Client: The target is a DUF1488 domain-containing protein from an unclassified Variovorax.

Target sequence: MTSDAIYCFDRASVLFSIYPDGLTGRRVIAEISEDALRDLFGATGGGDSLVQACREHFGVIEQTALHHHRRDPTRPVALVTDDFSVSAVVSEA

Starting nanobody, numbered sequentially along the chain: QVQLQESGGGLVQPGGSLRLSCAASGRIDDDYVVSWFRQAPGKEREFVAVAFWREGLKFYADSVQGRFTVSRDDAKNTVYLQMNSLKPEDTAVYYCAINRSSFSSYEYYYWGQGTQVTVSA

Predicted starting complex, target first:
Amino acid sequence: MTSDAIYCFDRASVLFSIYPDGLTGRRVIAEISEDALRDLFGATGGGDSLVQACREHFGVIEQTALHHHRRDPTRPVALVTDDFSVSAVVSEA
Amino acid sequence: QVQLQESGGGLVQPGGSLRLSCAASGRIDDDYVVSWFRQAPGKEREFVAVAFWREGLKFYADSVQGRFTVSRDDAKNTVYLQMNSLKPEDTAVYYCAINRSSFSSYEYYYWGQGTQVTVSA
């Protein structure tokens, strides 16, 4: 559910849920740094703005988190700006 | 209400190529995300590919990575799935589905009716 995002001051991140096995499966908590939200997704203020940016771009944030989890399920998913580089993007024709 | 129609399926030999189309009846801009899924007989539907055009990122299932490519033609309001180096295990009905970019990728709102792809000698 896209409304589950929560700003965590101690981690300087927005926390959110992903469901690698579908919505009826296990829940994994992921995070995205406030810097990534400001750099890439239009956040302009404090916690409320950070959560809103995460919600408005949740599709791509979720898929990036799922990609990281599936490549290494034993590591926590903590997304930073560099995790959204073009290295995973197919060349545009 | 958006409706989706897949086309471009057919019978192809292993190693061959096909391009699937997903045409939408309503306008699709960068705030919408079109994903591709497939379902083989007796199996669960599985994710194939998605592109986030505004952000410039694309994601593929491991089984198709490097062989399939998503693209779009904005003038025709159509998303394509280019399928190269096809294998018998790619045989399935292929579906496109649409959601808003702000929603979870598991909460698709509209589905097409599917197009059959059969890969056999």
């Amino acid at each position: 559910m896209t409304s589950d995002a929560i700003y965590c001051f101690d981690r300087a991140s927005v926390l959110f849920s992903i469901y690698p096995d579908g919505l009826t499966g296990r829940r994994v908590i992921a995070e995205i740094s406030e810097d990534a939200l400001r750099d890439l997704f239009g956040a302009t203020g404090g916690g409320d703005s950070l959560v809103q940016a995460c919600r408005e771009h949740f599709g791509v944030i979720e898929q990036t988190a799922l990609h990281h989890h599936r490549r290494d399920p034993t590591r926590p998913v903590a997304l930073v700006t560099d995790d959204f580089s073009v290295s995973a993007v197919v060349s545009e024709a | 209400q958006v409706q989706l129609q897949e086309s471009g399926g057919g019978l192809v030999q292993p190693g061959g190529s096909l391009r699937l189309s997903c045409a939408a009846s309503g306008r699709i801009d960068d705030d919408y995300v079109v994903s591709w899924f497939r379902q083989a007989p007796g199996k669960e539907r599985e994710f194939v590919a998605v592109a986030f055009w505004r952000e410039g990122l694309k994601f593929y299932a491991d089984s198709v990575q490097g062989r399939f490519t998503v693209s779009r033609d904005d003038a025709k309001n159509t998303v394509y799935l280019q399928m190269n180096s096809l294998k018998p295990e790619d045989t399935a009905v292929y579906y496109c589905a649409i959601n808003r970019s702000s929603f979870s990728s598991y909460e698709y709102y509209y589905w097409g009716q599917g197009t059959q792809v059969t890969v056999s000698a």

Consultant: All structures and effects on binding discussed here come from computed models of the complex, not from measurements.

Client: What happens with methionine in place of Lys58, in the binder's CDR2 loop?

Consultant: Predicted binding is essentially unchanged, so the starting design remains our reference, the best design so far. Lysine lies against target Val90 and forms a salt bridge with Glu92, whereas methionine only grazes Val89. Binder Glu107 gains contact with target Met1. The salt bridge appears dispensable.

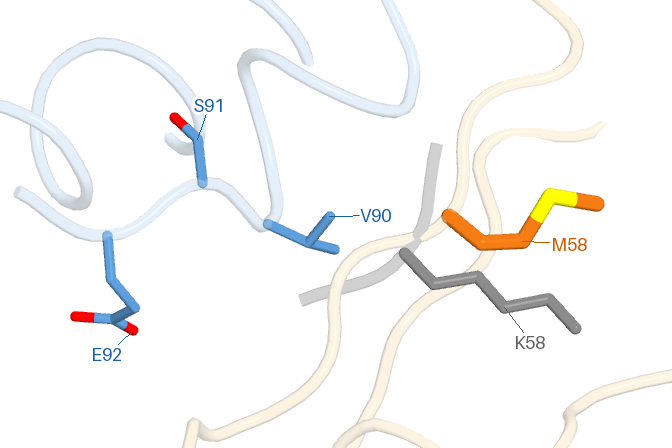
Methionine in place of Lys58, with the old side chain gray, the new one orange, and target Val90, Ser91 and Glu92 blue. The close-ups each come from a single predicted structure, whose polar contacts are dashed; the text follows the consensus of the predictions, so the two can differ.

Client: And threonine in place of Ser105, in CDR3?

Consultant: This variant ranks higher and becomes the reference. Threonine keeps the backbone hydrogen bond to target Glu62 but loses serine's additional bond to it, while binder Glu107 picks up target Met1. The contacts don't clearly explain the gain; perhaps the branched side chain steadies the loop.

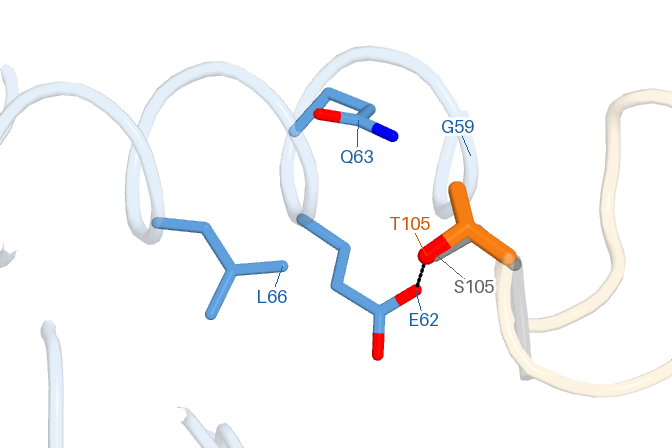
Threonine in place of Ser105, with target Gly59, Glu62, Gln63 and Leu66.

Client: What about threonine in place of Glu55 in CDR2, together with glutamine in place of Thr105?

Consultant: Predicted binding is greatly reduced, and neither mutation is kept. In the reference, binder Glu55 touches target Phe41 and Val60 and hydrogen-bonds to His57, while the backbone of binder Thr105 bonds to target Glu62. The variant cannot be placed reliably on the target, so its contacts are unknown, and neither mutation can be blamed alone.

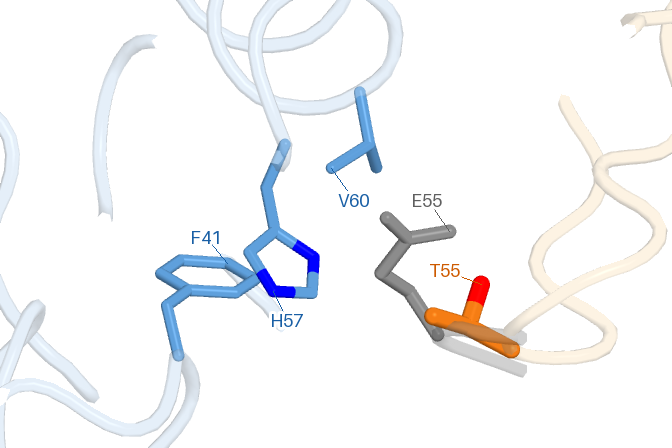
Threonine in place of Glu55, laid onto the reference pose, with target Phe41, His57 and Val60.

Client: How does valine in place of Phe59, in CDR2, fare?

Consultant: It scores far below the reference. The phenylalanine ring rests against Val60, Gln63 and Thr64 on a target helix and also reaches Val89. With valine, no dependable binding arrangement emerges. The short side chain probably cannot cover the surface that the ring spans.

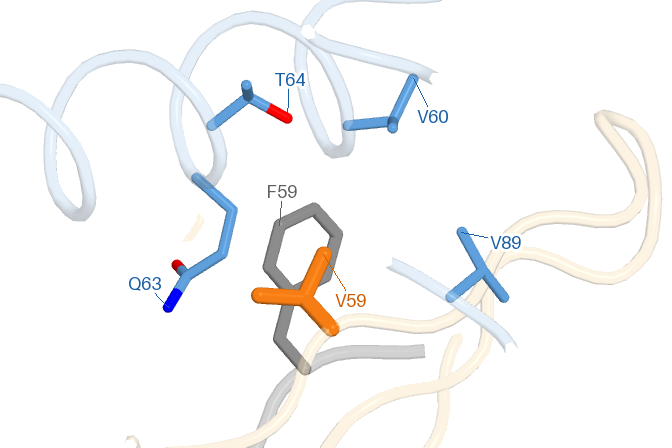
Valine in place of Phe59, with target Val60, Gln63, Thr64 and Val89.

Client: And tyrosine in place of Leu57, in the same loop?

Consultant: The two rank about level, so leucine stays. It sits among the target's hydrophobic Val60, Phe84, Val86 and Val89. Tyrosine retains Val60 and Phe84 and hydrogen-bonds to the Phe84 backbone, but gives up Val86 and Val89. The new bond may simply offset the lost packing.

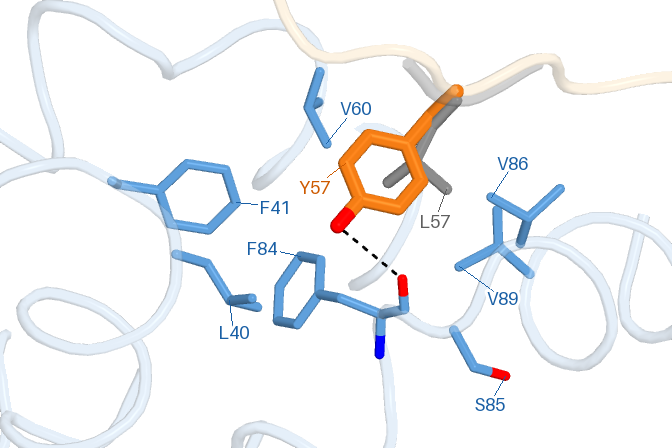
Tyrosine in place of Leu57, with target residues including Val60, Phe84, Val86 and Val89.

Client: What does tyrosine in place of Glu55 do?

Consultant: The modelled interaction gets stronger, making this the new reference. Like glutamate, tyrosine contacts target Phe41 and Val60 and hydrogen-bonds to His57, but it also lies against that histidine. An aromatic ring with a polar tip plausibly suits this largely nonpolar patch better than a charge. The gain comes even though binder Leu57 and Phe59 lose contact with target Val60.

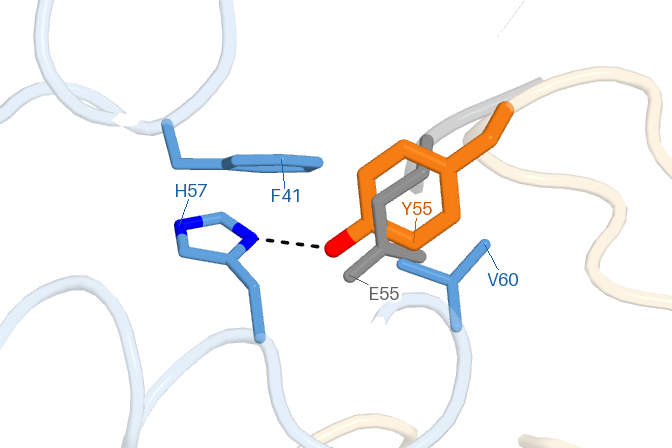
Tyrosine in place of Glu55, with target Phe41, His57 and Val60.

Client: How about isoleucine in place of Ser102, in CDR3?

Consultant: That variant is expected to be a weaker binder, so serine is retained. Both residues lean on target Glu56, and the contacts leave the loss unexplained. A bulky hydrophobic group may be a poor neighbour for that acidic side chain.

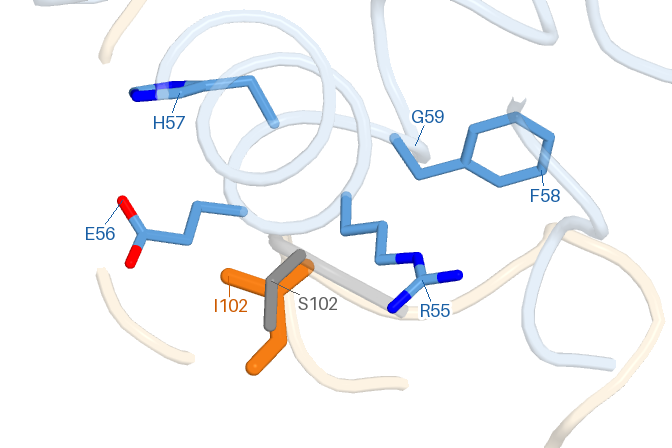
Isoleucine in place of Ser102, with the target stretch from Arg55 to Gly59.

Client: And histidine in place of Phe52, in CDR2?

Consultant: It ranks far lower. Phenylalanine covers Gly59, Val60 and Gln63 on the target helix, while histidine no longer reaches Gln63. Glycine leaves a flat stretch of helix exposed, which likely favors a broad nonpolar ring over a smaller, polar one.

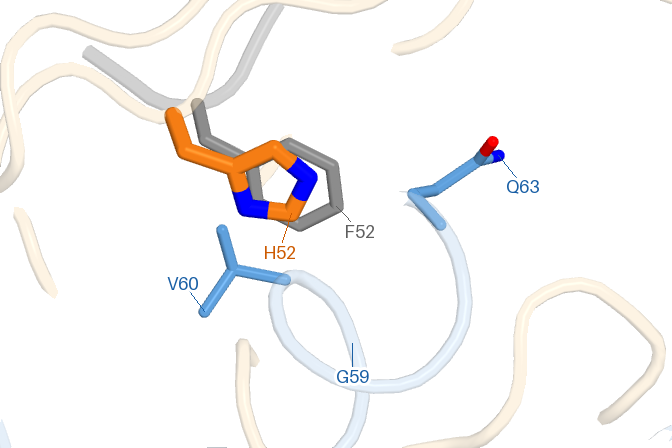
Histidine in place of Phe52, with target Gly59, Val60 and Gln63.

Client: What about phenylalanine in place of Gly56, also in CDR2?

Consultant: Predicted binding is reduced, and glycine stays. Either residue only brushes target Val86, so the ring adds no real contact. The cause isn't evident at the interface, though the loop may depend on glycine's backbone flexibility.

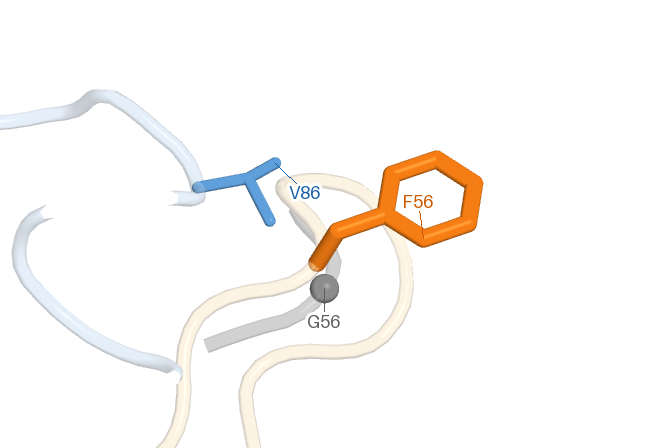
Phenylalanine in place of Gly56, with target Val86.

Client: What comes of histidine in place of Ser104, in CDR3?

Consultant: The modelled interaction gets much weaker. Serine sits against target Phe58 and hydrogen-bonds to Glu62. Histidine does both and adds contact with Met1, so the contacts alone don't account for the drop. The larger ring may strain the fit of the loop.

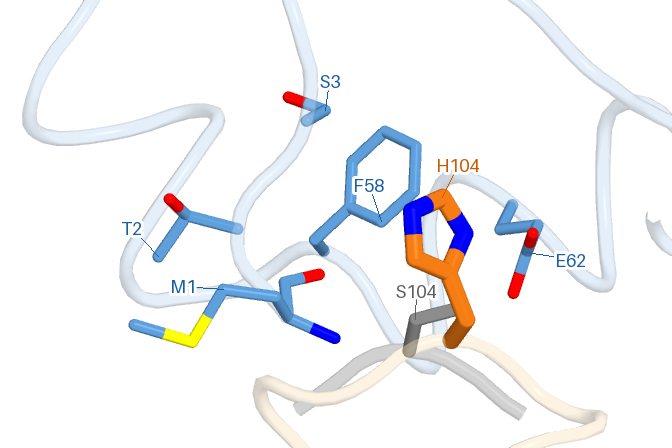
Histidine in place of Ser104, with target residues including Met1, Phe58 and Glu62.

Client: Suppose the binder has alanine in place of Gly56 and tryptophan in place of Phe59?

Consultant: The pair scores far below the reference and is dropped. Alanine lacks even glycine's faint touch on target Val86. Tryptophan keeps phenylalanine's contacts with target Gln63, Thr64 and His67 and adds a hydrogen bond to Thr64, but loses Val89. A stiffer loop, an oversized ring or both could be responsible.

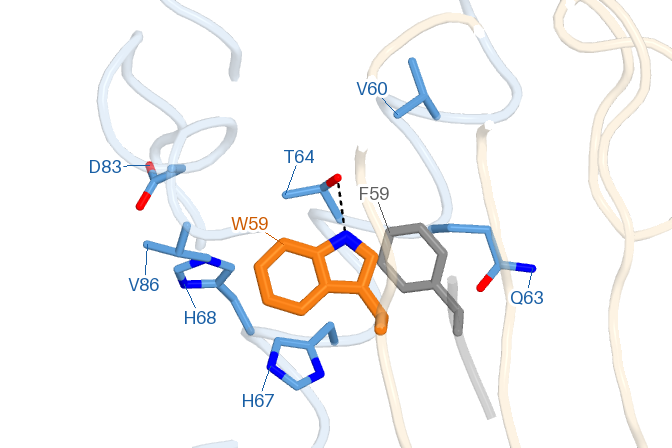
Tryptophan in place of Phe59, with target residues including Gln63, Thr64 and His67.

Client: And aspartate in place of Ser101 with methionine in place of Phe103, both in CDR3?

Consultant: Predicted binding is improved, and both enter the reference. Aspartate preserves serine's backbone-to-backbone hydrogen bond with target Gly59. Phenylalanine only skims Gly59, and methionine lightly touches both it and target Phe58. Such small differences neither explain the gain nor show which mutation supplies it.

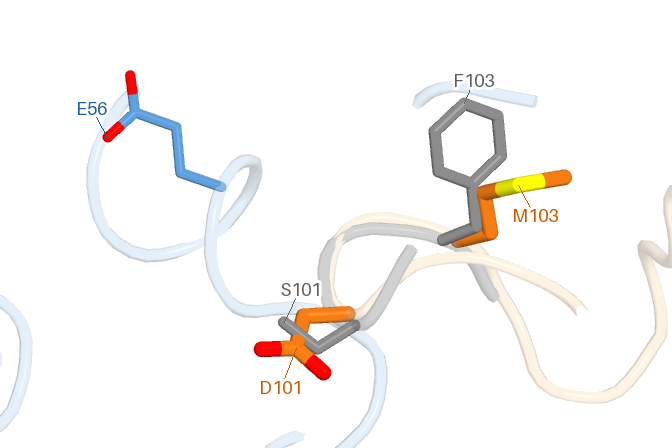
Aspartate in place of Ser101 and methionine in place of Phe103, with target Glu56.

Client: What about asparagine in place of that Asp101?

Consultant: This is expected to be a stronger binder, and it takes over as the reference. The backbone, previously bonded to target Gly59, now also hydrogen-bonds to the backbone of Phe58. Asparagine is about the size of aspartate but neutral, so removing a negative charge near target Glu56 may let the loop settle closer.

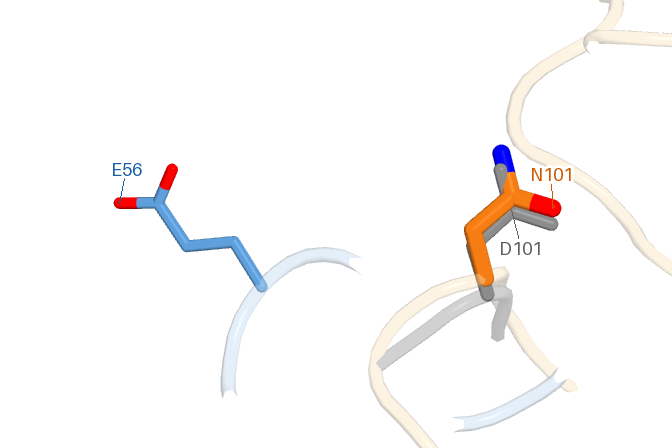
Asparagine in place of Asp101, with target Glu56.

Client: Back in CDR2, how does methionine in place of Leu57 do?

Consultant: It ranks lower, so leucine remains. In the current reference, leucine contacts target Val60, Phe84, Ser85, Val86 and Val89. Methionine loses Ser85 and Val86, although binder Thr105 gains a hydrogen bond to target Gln63. Branched leucine seems to fill this patch better than a flexible, linear chain.

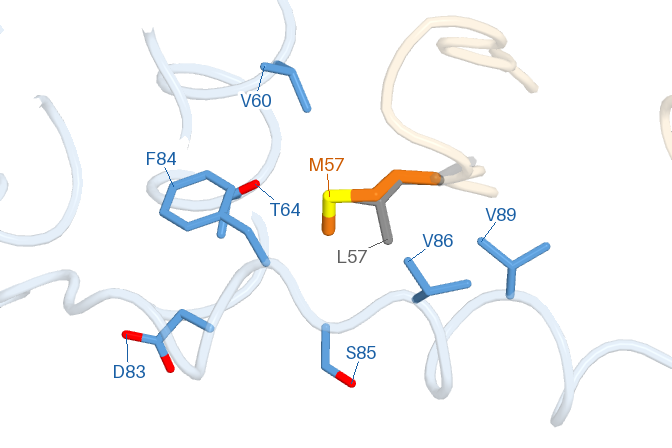
Methionine in place of Leu57, with target residues including Val60, Phe84, Ser85, Val86 and Val89.

Client: And alanine in place of Ser104?

Consultant: Predicted binding is sharply reduced. Alanine still meets target Phe58 but has no hydroxyl to bond with Glu62. Binder Tyr106 also loses its hydrogen bond to the backbone of target Tyr19 and its contact with Gly22. Binder Thr105 gains a bond to target Glu62 and contact with Gln63, evidently without compensating. Alongside the histidine result, this suggests the position needs both small size and hydrogen bonding.

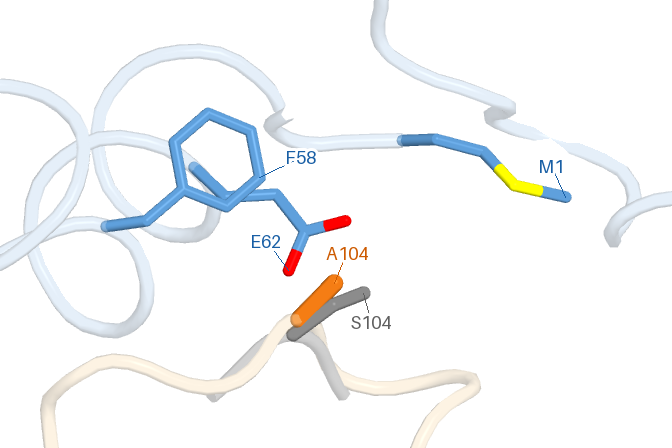
Alanine in place of Ser104, with target Met1, Phe58 and Glu62.

Client: What happens with leucine in place of Tyr55 and valine in place of Thr105?

Consultant: The modelled interaction gets weaker, and the reference stands. Leucine keeps target Phe41 and Val60 but loses both packing and hydrogen bonding with His57. Valine preserves the backbone bond to target Glu62. Elsewhere, binder Arg54 gains a bond to the backbone of target Leu40, and binder Asn101 loses its bond to target Phe58. Losing His57 is a plausible cause, but the two mutations' effects cannot be separated.

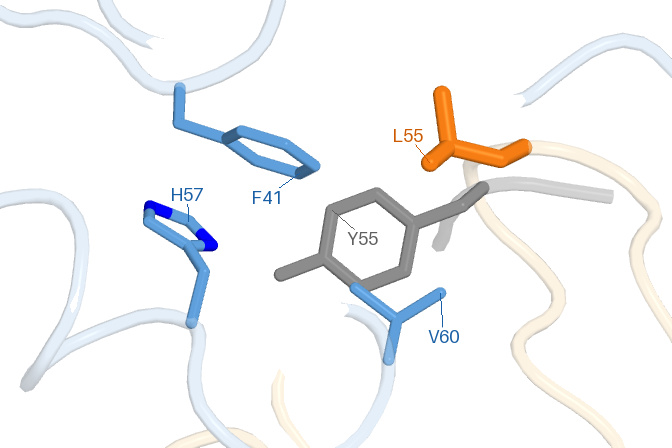
Leucine in place of Tyr55, with target Phe41, His57 and Val60.

Client: And valine in place of both Phe52 and Tyr55?

Consultant: That variant ranks far lower and is set aside. In the reference, the rings together cover target Phe41, His57, Gly59, Val60 and Gln63. With the valines, the binder's placement is too uncertain to assign contacts. Lost aromatic surface is a reasonable explanation, though each mutation's share is unknown.

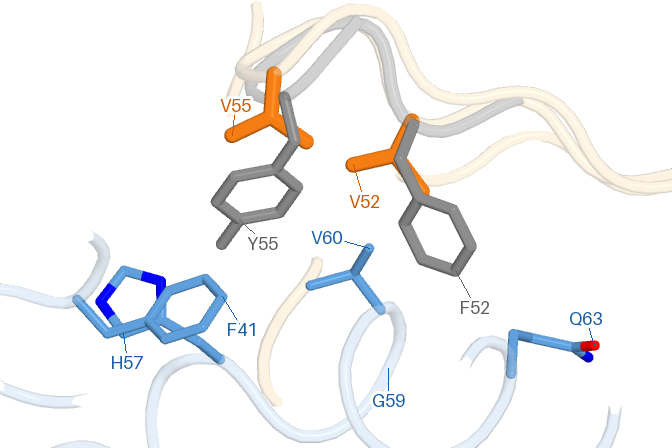
Valine in place of Phe52 and Tyr55, laid onto the reference pose, with target Phe41, His57, Gly59, Val60 and Gln63.

Client: Which design comes out best overall?

Consultant: The one with tyrosine in place of Glu55, asparagine in place of Ser101, methionine in place of Phe103 and threonine in place of Ser105. It scores far above the starting design, and its interface is predicted with confidence.

Its sequence is: QVQLQESGGGLVQPGGSLRLSCAASGRIDDDYVVSWFRQAPGKEREFVAVAFWRYGLKFYADSVQGRFTVSRDDAKNTVYLQMNSLKPEDTAVYYCAINRNSMSTYEYYYWGQGTQVTVSA

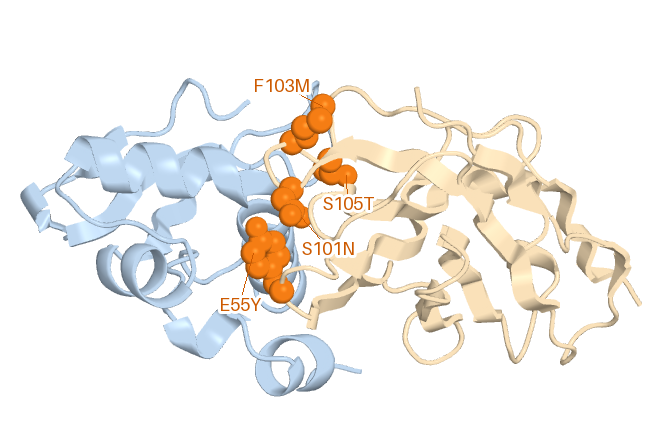
The whole final complex, with the target pale blue, the binder pale orange and side chains that differ from the start as orange spheres.

Client: So what does this target want from a binder?

Consultant: The predictions favor an aromatic and hydrophobic CDR2 against the target helix around Val60 and Gln63 and its neighbouring patches. That means phenylalanine at binder positions 52 and 59, and tyrosine at 55, where it both touches and hydrogen-bonds to target His57. Leucine at binder position 57 suits the patch around target Phe84, with tyrosine about as good.

In CDR3, they favor compact, neutral, polar residues. Binder Asn101 and Ser102 pair their backbones with the target's at Glu56, Phe58 and Gly59. The binder's Ser104 side chain and Thr105 backbone hold target Glu62, while binder Tyr106 reaches the target loop from Tyr19 to Leu23. Binder Met103 is carried along, but its own contribution is unresolved.

They disfavor shrinking the binder's CDR2 rings, adding bulk at Gly56 or Ser102, and either enlarging Ser104 or removing its hydroxyl. The salt bridge from binder Lys58 seems to matter little, and an extra contact or hydrogen bond does not by itself promise better predicted binding.